# Antibody variants against a nuclear transport factor 2 family protein

The target is a nuclear transport factor 2 family protein from Alphaproteobacteria: MAEEEINVEILRNAYNAWHETGGDTRVWSDVFADRLDWGSSMEAMPELVFTRQRAPKQEVIKHYEELASEWSMDFFRVNEFIARGERVIALGECSFTHRQTGRKVRGPKIDLWLFKNGKATEFMEY

The starting antibody Fv, numbered sequentially along each chain, is: VH: QVQLQQSGPRLVRPSQTLSLTCAISGDSVSSETYTWSWIRQSPSRGLEWLGRTDWDGEWINKYAVSVESRITVNPDTSRNQFTLQLNSVTPEDTALYYCARNGGEEGMVHALGYWGQGTLVTVSS VL: QSALTQPASVSGSPGQSITISCTGTSSNPNFGKDLHWYQQHPDKAPKVLLYEATKRPSGVSSRFSGSKSGNTASLTISGLQAEDQADYHCQSKFKNNAWVFGGGTKLTVL

Backbone model:
Amino acid sequence: MAEEEINVEILRNAYNAWHETGGDTRVWSDVFADRLDWGSSMEAMPELVFTRQRAPKQEVIKHYEELASEWSMDFFRVNEFIARGERVIALGECSFTHRQTGRKVRGPKIDLWLFKNGKATEFMEY
Amino acid sequence: QVQLQQSGPRLVRPSQTLSLTCAISGDSVSSETYTWSWIRQSPSRGLEWLGRTDWDGEWINKYAVSVESRITVNPDTSRNQFTLQLNSVTPEDTALYYCARNGGEEGMVHALGYWGQGTLVTVSS
Amino acid sequence: QSALTQPASVSGSPGQSITISCTGTSSNPNFGKDLHWYQQHPDKAPKVLLYEATKRPSGVSSRFSGSKSGNTASLTISGLQAEDQADYHCQSKFKNNAWVFGGGTKLTVL
């Protein structure tokens, strides 16, 4: 398989497992490199607005575990992958409900990934 | 105060479509806060969540895998109700059917706090 | 086979304490955040007894308490009373963010 197809398949399996488990963030542990460039501009959730930073994967996973303790996943669907070279763009839609207030954040989602040697070295949320 | 009143036939023939209605009072089916579910109960399977619908600019449905090829949950804003359609029924679909809404108090978001009275549906020749 | 496993029945005498377990298939750290307990008396719809594994709604007696460890949640009823005789169900999130109930537990008060 071409490198692009391998990286897409890695992400497809991880997104599917993440949705199947109801948002268990530990599915991402085998996808991330030990350290990665990580950022988010998902403004509908203030906890996901921060500048790009270099982080160990354990910190990234911990952040999303803390989010999952406050926000319940209703669904996360990736409808399309666009891949070229080492980059993959995942396009989909998601819905999360805040456990305390019942407020929903729902809409289109874009995730940008960069892969090196079968591991994600960059993960940016929009 | 929220109340859920169920209606629909109690006897359905195999291969037909089971249809039940849940009428809502004291709330709106199109509330962005709440999720509207159907659940059934039988001696052999216990409680079984079948599906839900909710509104957030569009209707979003989620169904249990065991029935997803046969089920539809239809909201109706003009009558403030939601319906269950279950196609191609067999005697194994015989059960006590409930509708339900999530919540009840602050922080109790995904627990099912309000239930209809239940409708026993028998599927037999 | 249910994704949430409960004992089929438990029994106890008035004044005793009993515990009902609910075991999932995954040790997700947020297992308890999605887990809820229901009490169901005969010919009545279930009602929420505990939510998020340990939290009591208003009006539920402090005799009912919950805990979780790993992929197992436990409902404890202390000072057992005749009216506690009912079915008890757990609910959690399951595959593809669907919801699922356990098989249910019939409590008999002797």

All structures and mutation effects described here are computed predictions, not measurements.

1. In silico, the affinity of the light-chain N97I variant falls far below that of the starting design, which remains the current lead. In CDR-L3, N97 hydrogen-bonds to the side chain and backbone of target H19 and rests against target M73 and D74. Isoleucine has no polar group and branches near the backbone, so either chemistry or shape may be responsible. The variant yields no reliable complex to check.

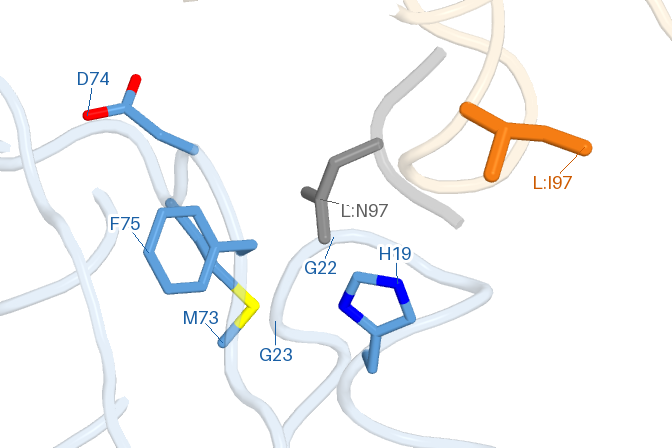
Light-chain N97I, with the old side chain in gray, the new one in orange, and target residues including H19, M73 and D74 in blue. The close-ups each come from a single predicted structure, whose polar contacts are dashed; the description keeps to bonds found in a majority of the models.

2. Once light-chain N28D is introduced, the predicted interaction weakens sharply, and the mutation is dropped. N28 in CDR-L1 lies against target D24, so aspartate would bring two negative charges together. Repulsion may matter in this particular background, but the variant cannot be placed on the target with confidence.

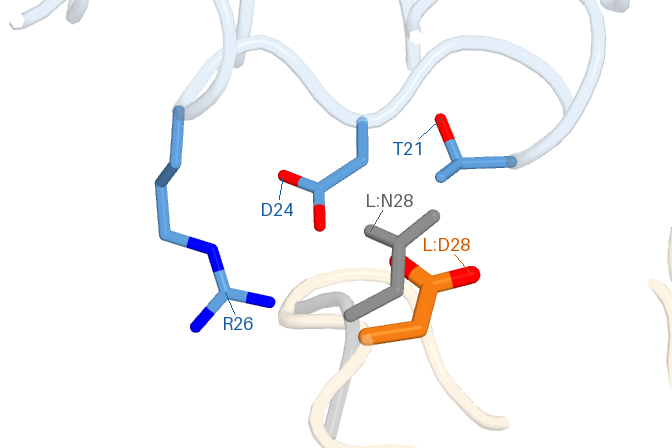
Light-chain N28D with target T21, D24 and R26.

3. Versus the current lead, heavy-chain H110F is predicted to bind better, and it is carried forward. The CDR-H3 histidine hydrogen-bonds to target S72 and touches T97. Phenylalanine gives up that bond but lies against target S72, T97 and R99, suggesting that nonpolar contact suits this patch. Elsewhere, heavy-chain D56 gains a backbone hydrogen bond to target R106 and heavy-chain V109 reaches target Q100, while light-chain N96 loses a hydrogen bond to target H19.

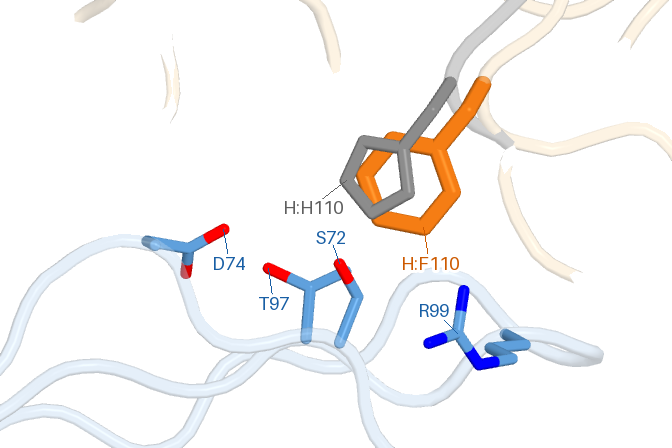
Heavy-chain H110F with target S72, T97 and R99.

4. For the heavy-chain D56L variant, computed affinity holds about steady, and the current lead stays. Leucine at this CDR-H2 position forfeits the salt bridge to target R106, yet keeps the backbone hydrogen bond to it and still leans on target K104 and R106. Heavy-chain I60 also picks up target F75. Contact with the long lysine and arginine side chains may matter more here than charge pairing.

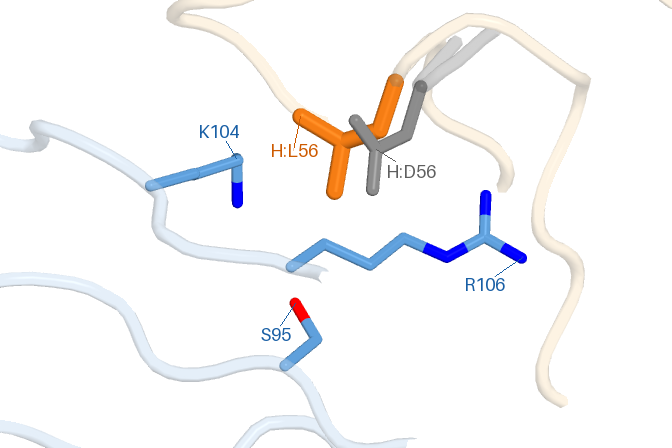
Heavy-chain D56L with target K104 and R106.

5. This round assesses heavy-chain I60E+F110H, whose modelled binding is far weaker than that of the current lead, so neither mutation is kept. In CDR-H2, E60 preserves isoleucine's contact with target R106 and adds a salt bridge. Histidine at 110 keeps target T97 but loses S72 and R99. Heavy-chain D56 and E58 also lose contacts with target R106, and light-chain N96 loses its backbone bond to target E20. Undoing round 3 probably contributes, but the effect of I60E is not isolated.

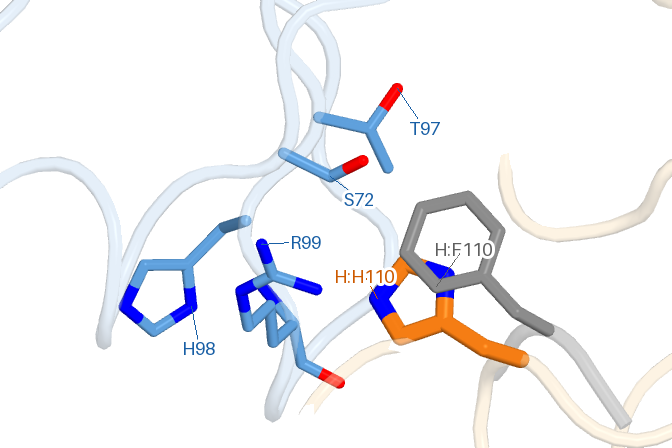
Heavy-chain F110H with target S72, T97 and R99.

6. With light-chain S27W in place, the antibody is expected to bind less well, and serine is retained. S27 in CDR-L1 makes a backbone hydrogen bond to target R26. Tryptophan lies against that arginine instead, while light-chain N28 and P29 lose their respective contacts with target D24 and R26. The bulky ring plausibly displaces its neighbours in the loop.

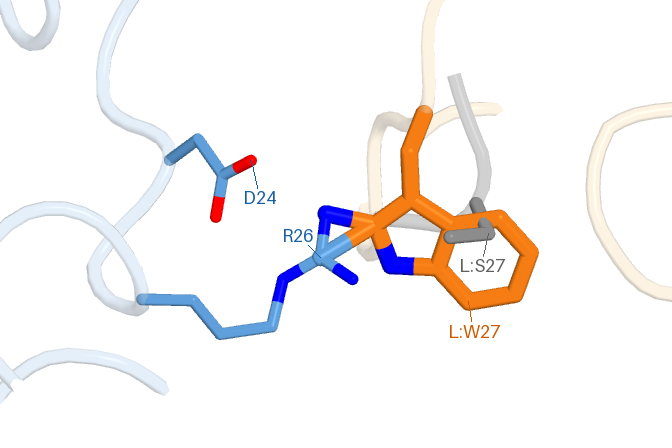
Light-chain S27W with target D24 and R26.

7. In silico, the heavy-chain G107H variant's affinity declines relative to the current lead, so glycine stays. G107 in CDR-H3 only grazes target R99 and Q100, whereas histidine hydrogen-bonds to both the backbone and side chain of Q100. These added bonds do not explain the decline. The loop may depend on glycine's backbone freedom.

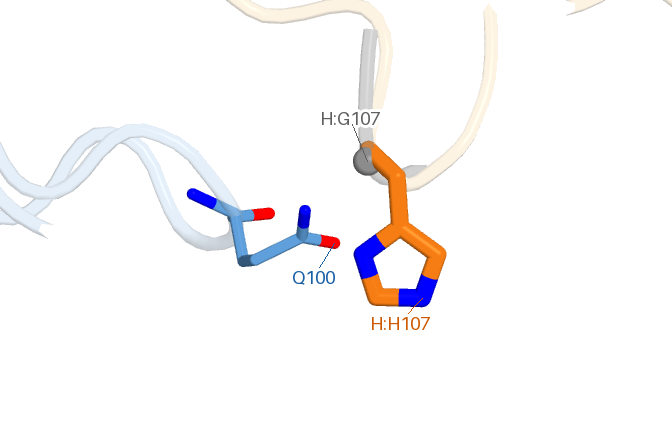
Heavy-chain G107H with target Q100.

8. Once light-chain K93I is introduced, the modelled interaction becomes much weaker, and the mutation is set aside. From CDR-L3, K93 hydrogen-bonds to target S72 and to the backbone of target G22 and M73. Isoleucine has neither lysine's reach nor its amino group, which probably accounts for the loss, although the variant's placement is too uncertain to read its contacts.

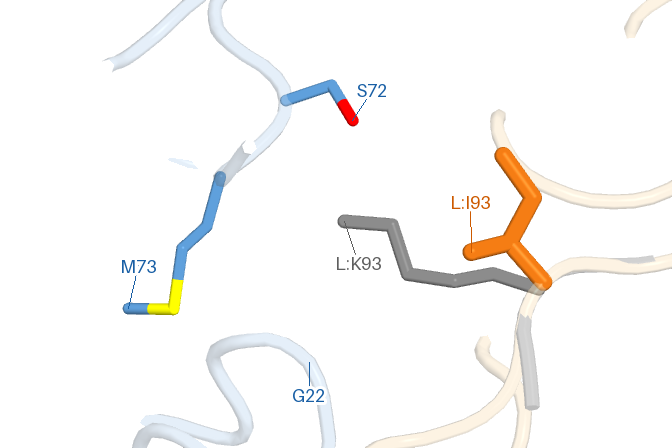
Light-chain K93I, laid onto the earlier design's pose, with target G22, S72 and M73.

9. Versus the current lead, heavy-chain V109T + light-chain N30Q is predicted to bind about equally well, and neither is adopted. V109 in CDR-H3 sits against target R99, Q100 and G102, and threonine exchanges this for a hydrogen bond to the R99 backbone. In CDR-L1, glutamine touches target A68 and S69 just as asparagine does. Both mutations may be tolerated, or their effects may cancel.

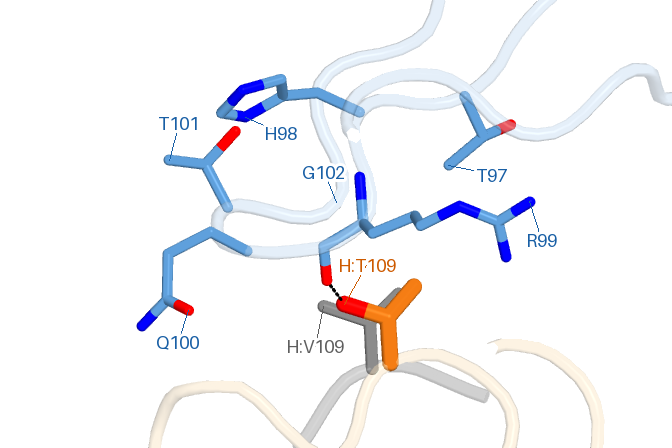
Heavy-chain V109T with the target stretch from T97 to G102.

10. For the light-chain N30W variant, predicted affinity is essentially unchanged, and the current lead stands. Tryptophan extends the contact from target A68 and S69 to G23, D24 and E65. Meanwhile, target R26 gains a hydrogen bond with light-chain N28 but loses its contacts with light-chain S27 and P29. The wider footprint may be offset by those losses.

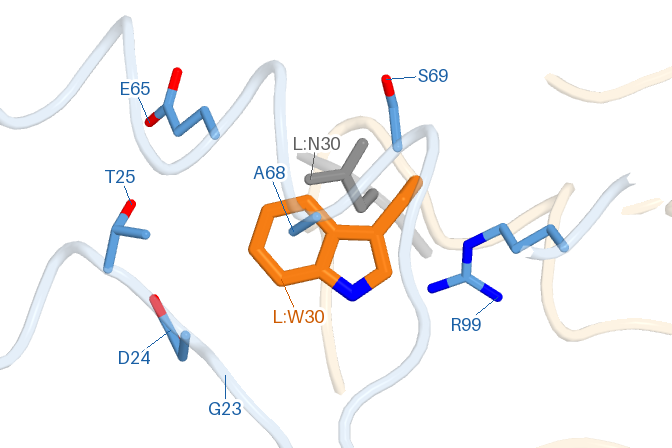
Light-chain N30W with target G23, D24, E65, A68 and S69.

11. This round assesses heavy-chain Y34A, whose computed binding is stronger, making it the current lead. Neither tyrosine nor alanine at this CDR-H1 position touches the target consistently, and heavy-chain D56 loses its backbone hydrogen bond to target R106. The contacts therefore offer no explanation. Removing the large ring might let nearby loops settle differently.

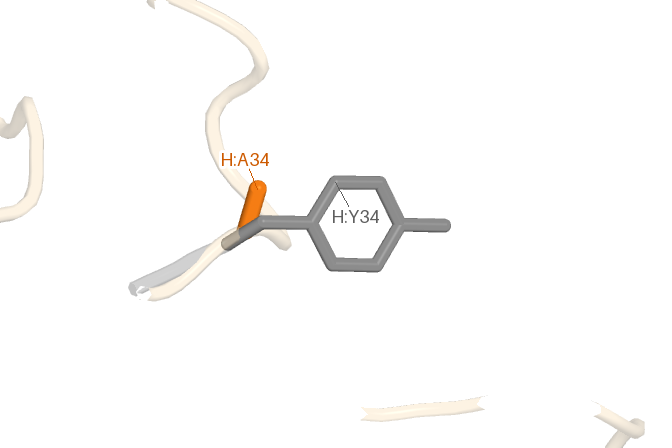
Heavy-chain Y34A, with no target residue close enough to be drawn.

12. With light-chain N96S in place, the antibody is expected to bind about the same, and asparagine is retained. Serine keeps the backbone-to-backbone hydrogen bond from CDR-L3 to target E20 but no longer nestles against target H19 and E20. Light-chain N97 loses its hydrogen bonds to target H19, hinting that those alone do not explain round 1. New hydrogen bonds from heavy-chain D56 to target R106 and from light-chain K93 to target G22 may compensate, though K93 also approaches the positive target R99.

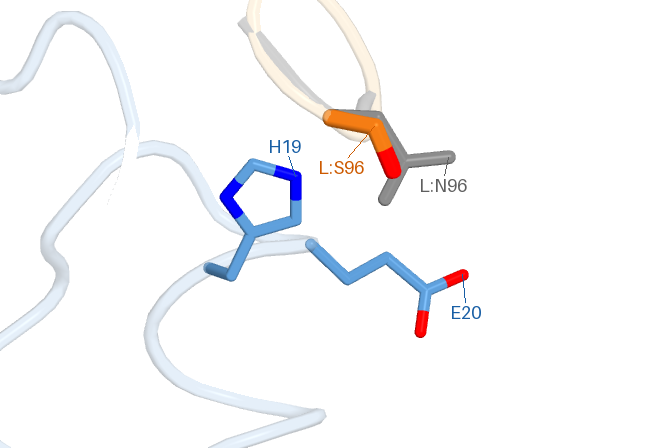
Light-chain N96S with target H19 and E20.

13. In silico, heavy-chain F110L + light-chain N28D improves affinity over the current lead, and both are carried forward. Leucine only brushes target S72, T97 and R99, where phenylalanine sits closely. D28 stays against target D24 despite their shared charge. Heavy-chain E32 and D54 gain contacts with target K104, and heavy-chain T33 with target G102. Heavy-chain E58 lets go of target R106, and light-chain N97 loses a hydrogen bond to the target D74 backbone. The antibody may be seated differently, but neither mutation can take the credit alone. Compared with round 2, the result suggests that the effect of N28D depends on the surrounding sequence.

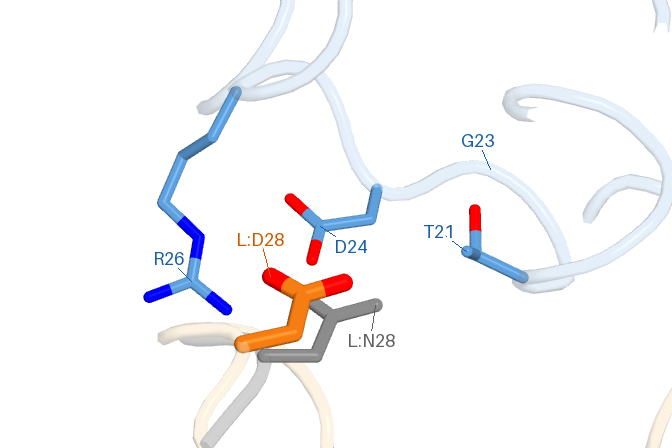
Light-chain N28D with target T21, G23, D24 and R26.

14. Once light-chain E52N is introduced, the predicted interaction weakens greatly, and glutamate stays. E52 in CDR-L2 makes only marginal contact with target R99, and the variant gives no dependable bound structure, so direct contacts do not account for so large a loss. The negative charge may attract that arginine from a distance or help organize the antibody's loops.

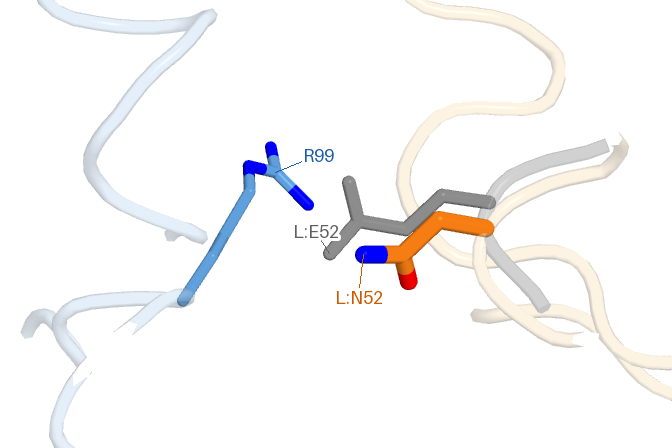
Light-chain E52N with target R99.

The best design carries heavy-chain Y34A+H110L and light-chain N28D. It has a confidently modelled interface and is predicted to bind far better than the start: VH: QVQLQQSGPRLVRPSQTLSLTCAISGDSVSSETATWSWIRQSPSRGLEWLGRTDWDGEWINKYAVSVESRITVNPDTSRNQFTLQLNSVTPEDTALYYCARNGGEEGMVLALGYWGQGTLVTVSS VL: QSALTQPASVSGSPGQSITISCTGTSSDPNFGKDLHWYQQHPDKAPKVLLYEATKRPSGVSSRFSGSKSGNTASLTISGLQAEDQADYHCQSKFKNNAWVFGGGTKLTVL

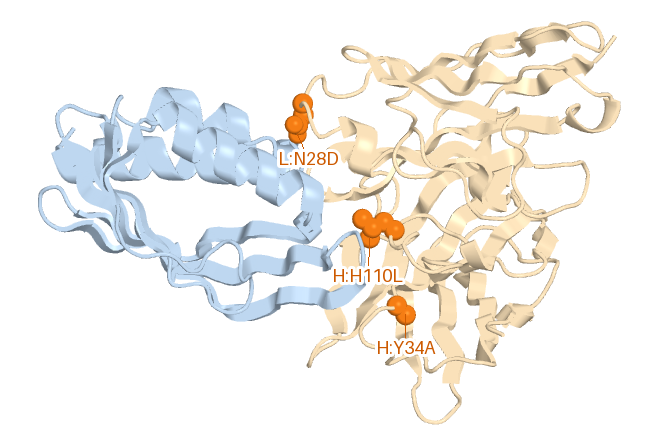
The whole final complex, with the target in pale blue, the antibody in pale orange and the side chains that differ from the start as orange spheres.

For this target, the predictions favor a polar CDR-L3, with light-chain K93 reaching target G22, S72 and M73, and light-chain N97 beside target H19, M73 and D74. They also favor acidic residues near the target's basic ones: light-chain D34 and E52 by target R99, and heavy-chain D54 by target K104 and R106. Of these three, only E52 is tested by mutation.

On the heavy chain, the preferred side chains are nonpolar at 110, alanine over tyrosine at 34 and glycine over histidine at 107. Heavy-chain I60 and V109 supply nonpolar contact, while heavy-chain 56 and light-chain 30 and 96 tolerate the replacements tried.

The predictions disfavor isoleucine at light-chain 93 or 97, tryptophan at light-chain 27 and asparagine at light-chain 52. They support light-chain D28 only in the design that also carries heavy-chain A34 and L110.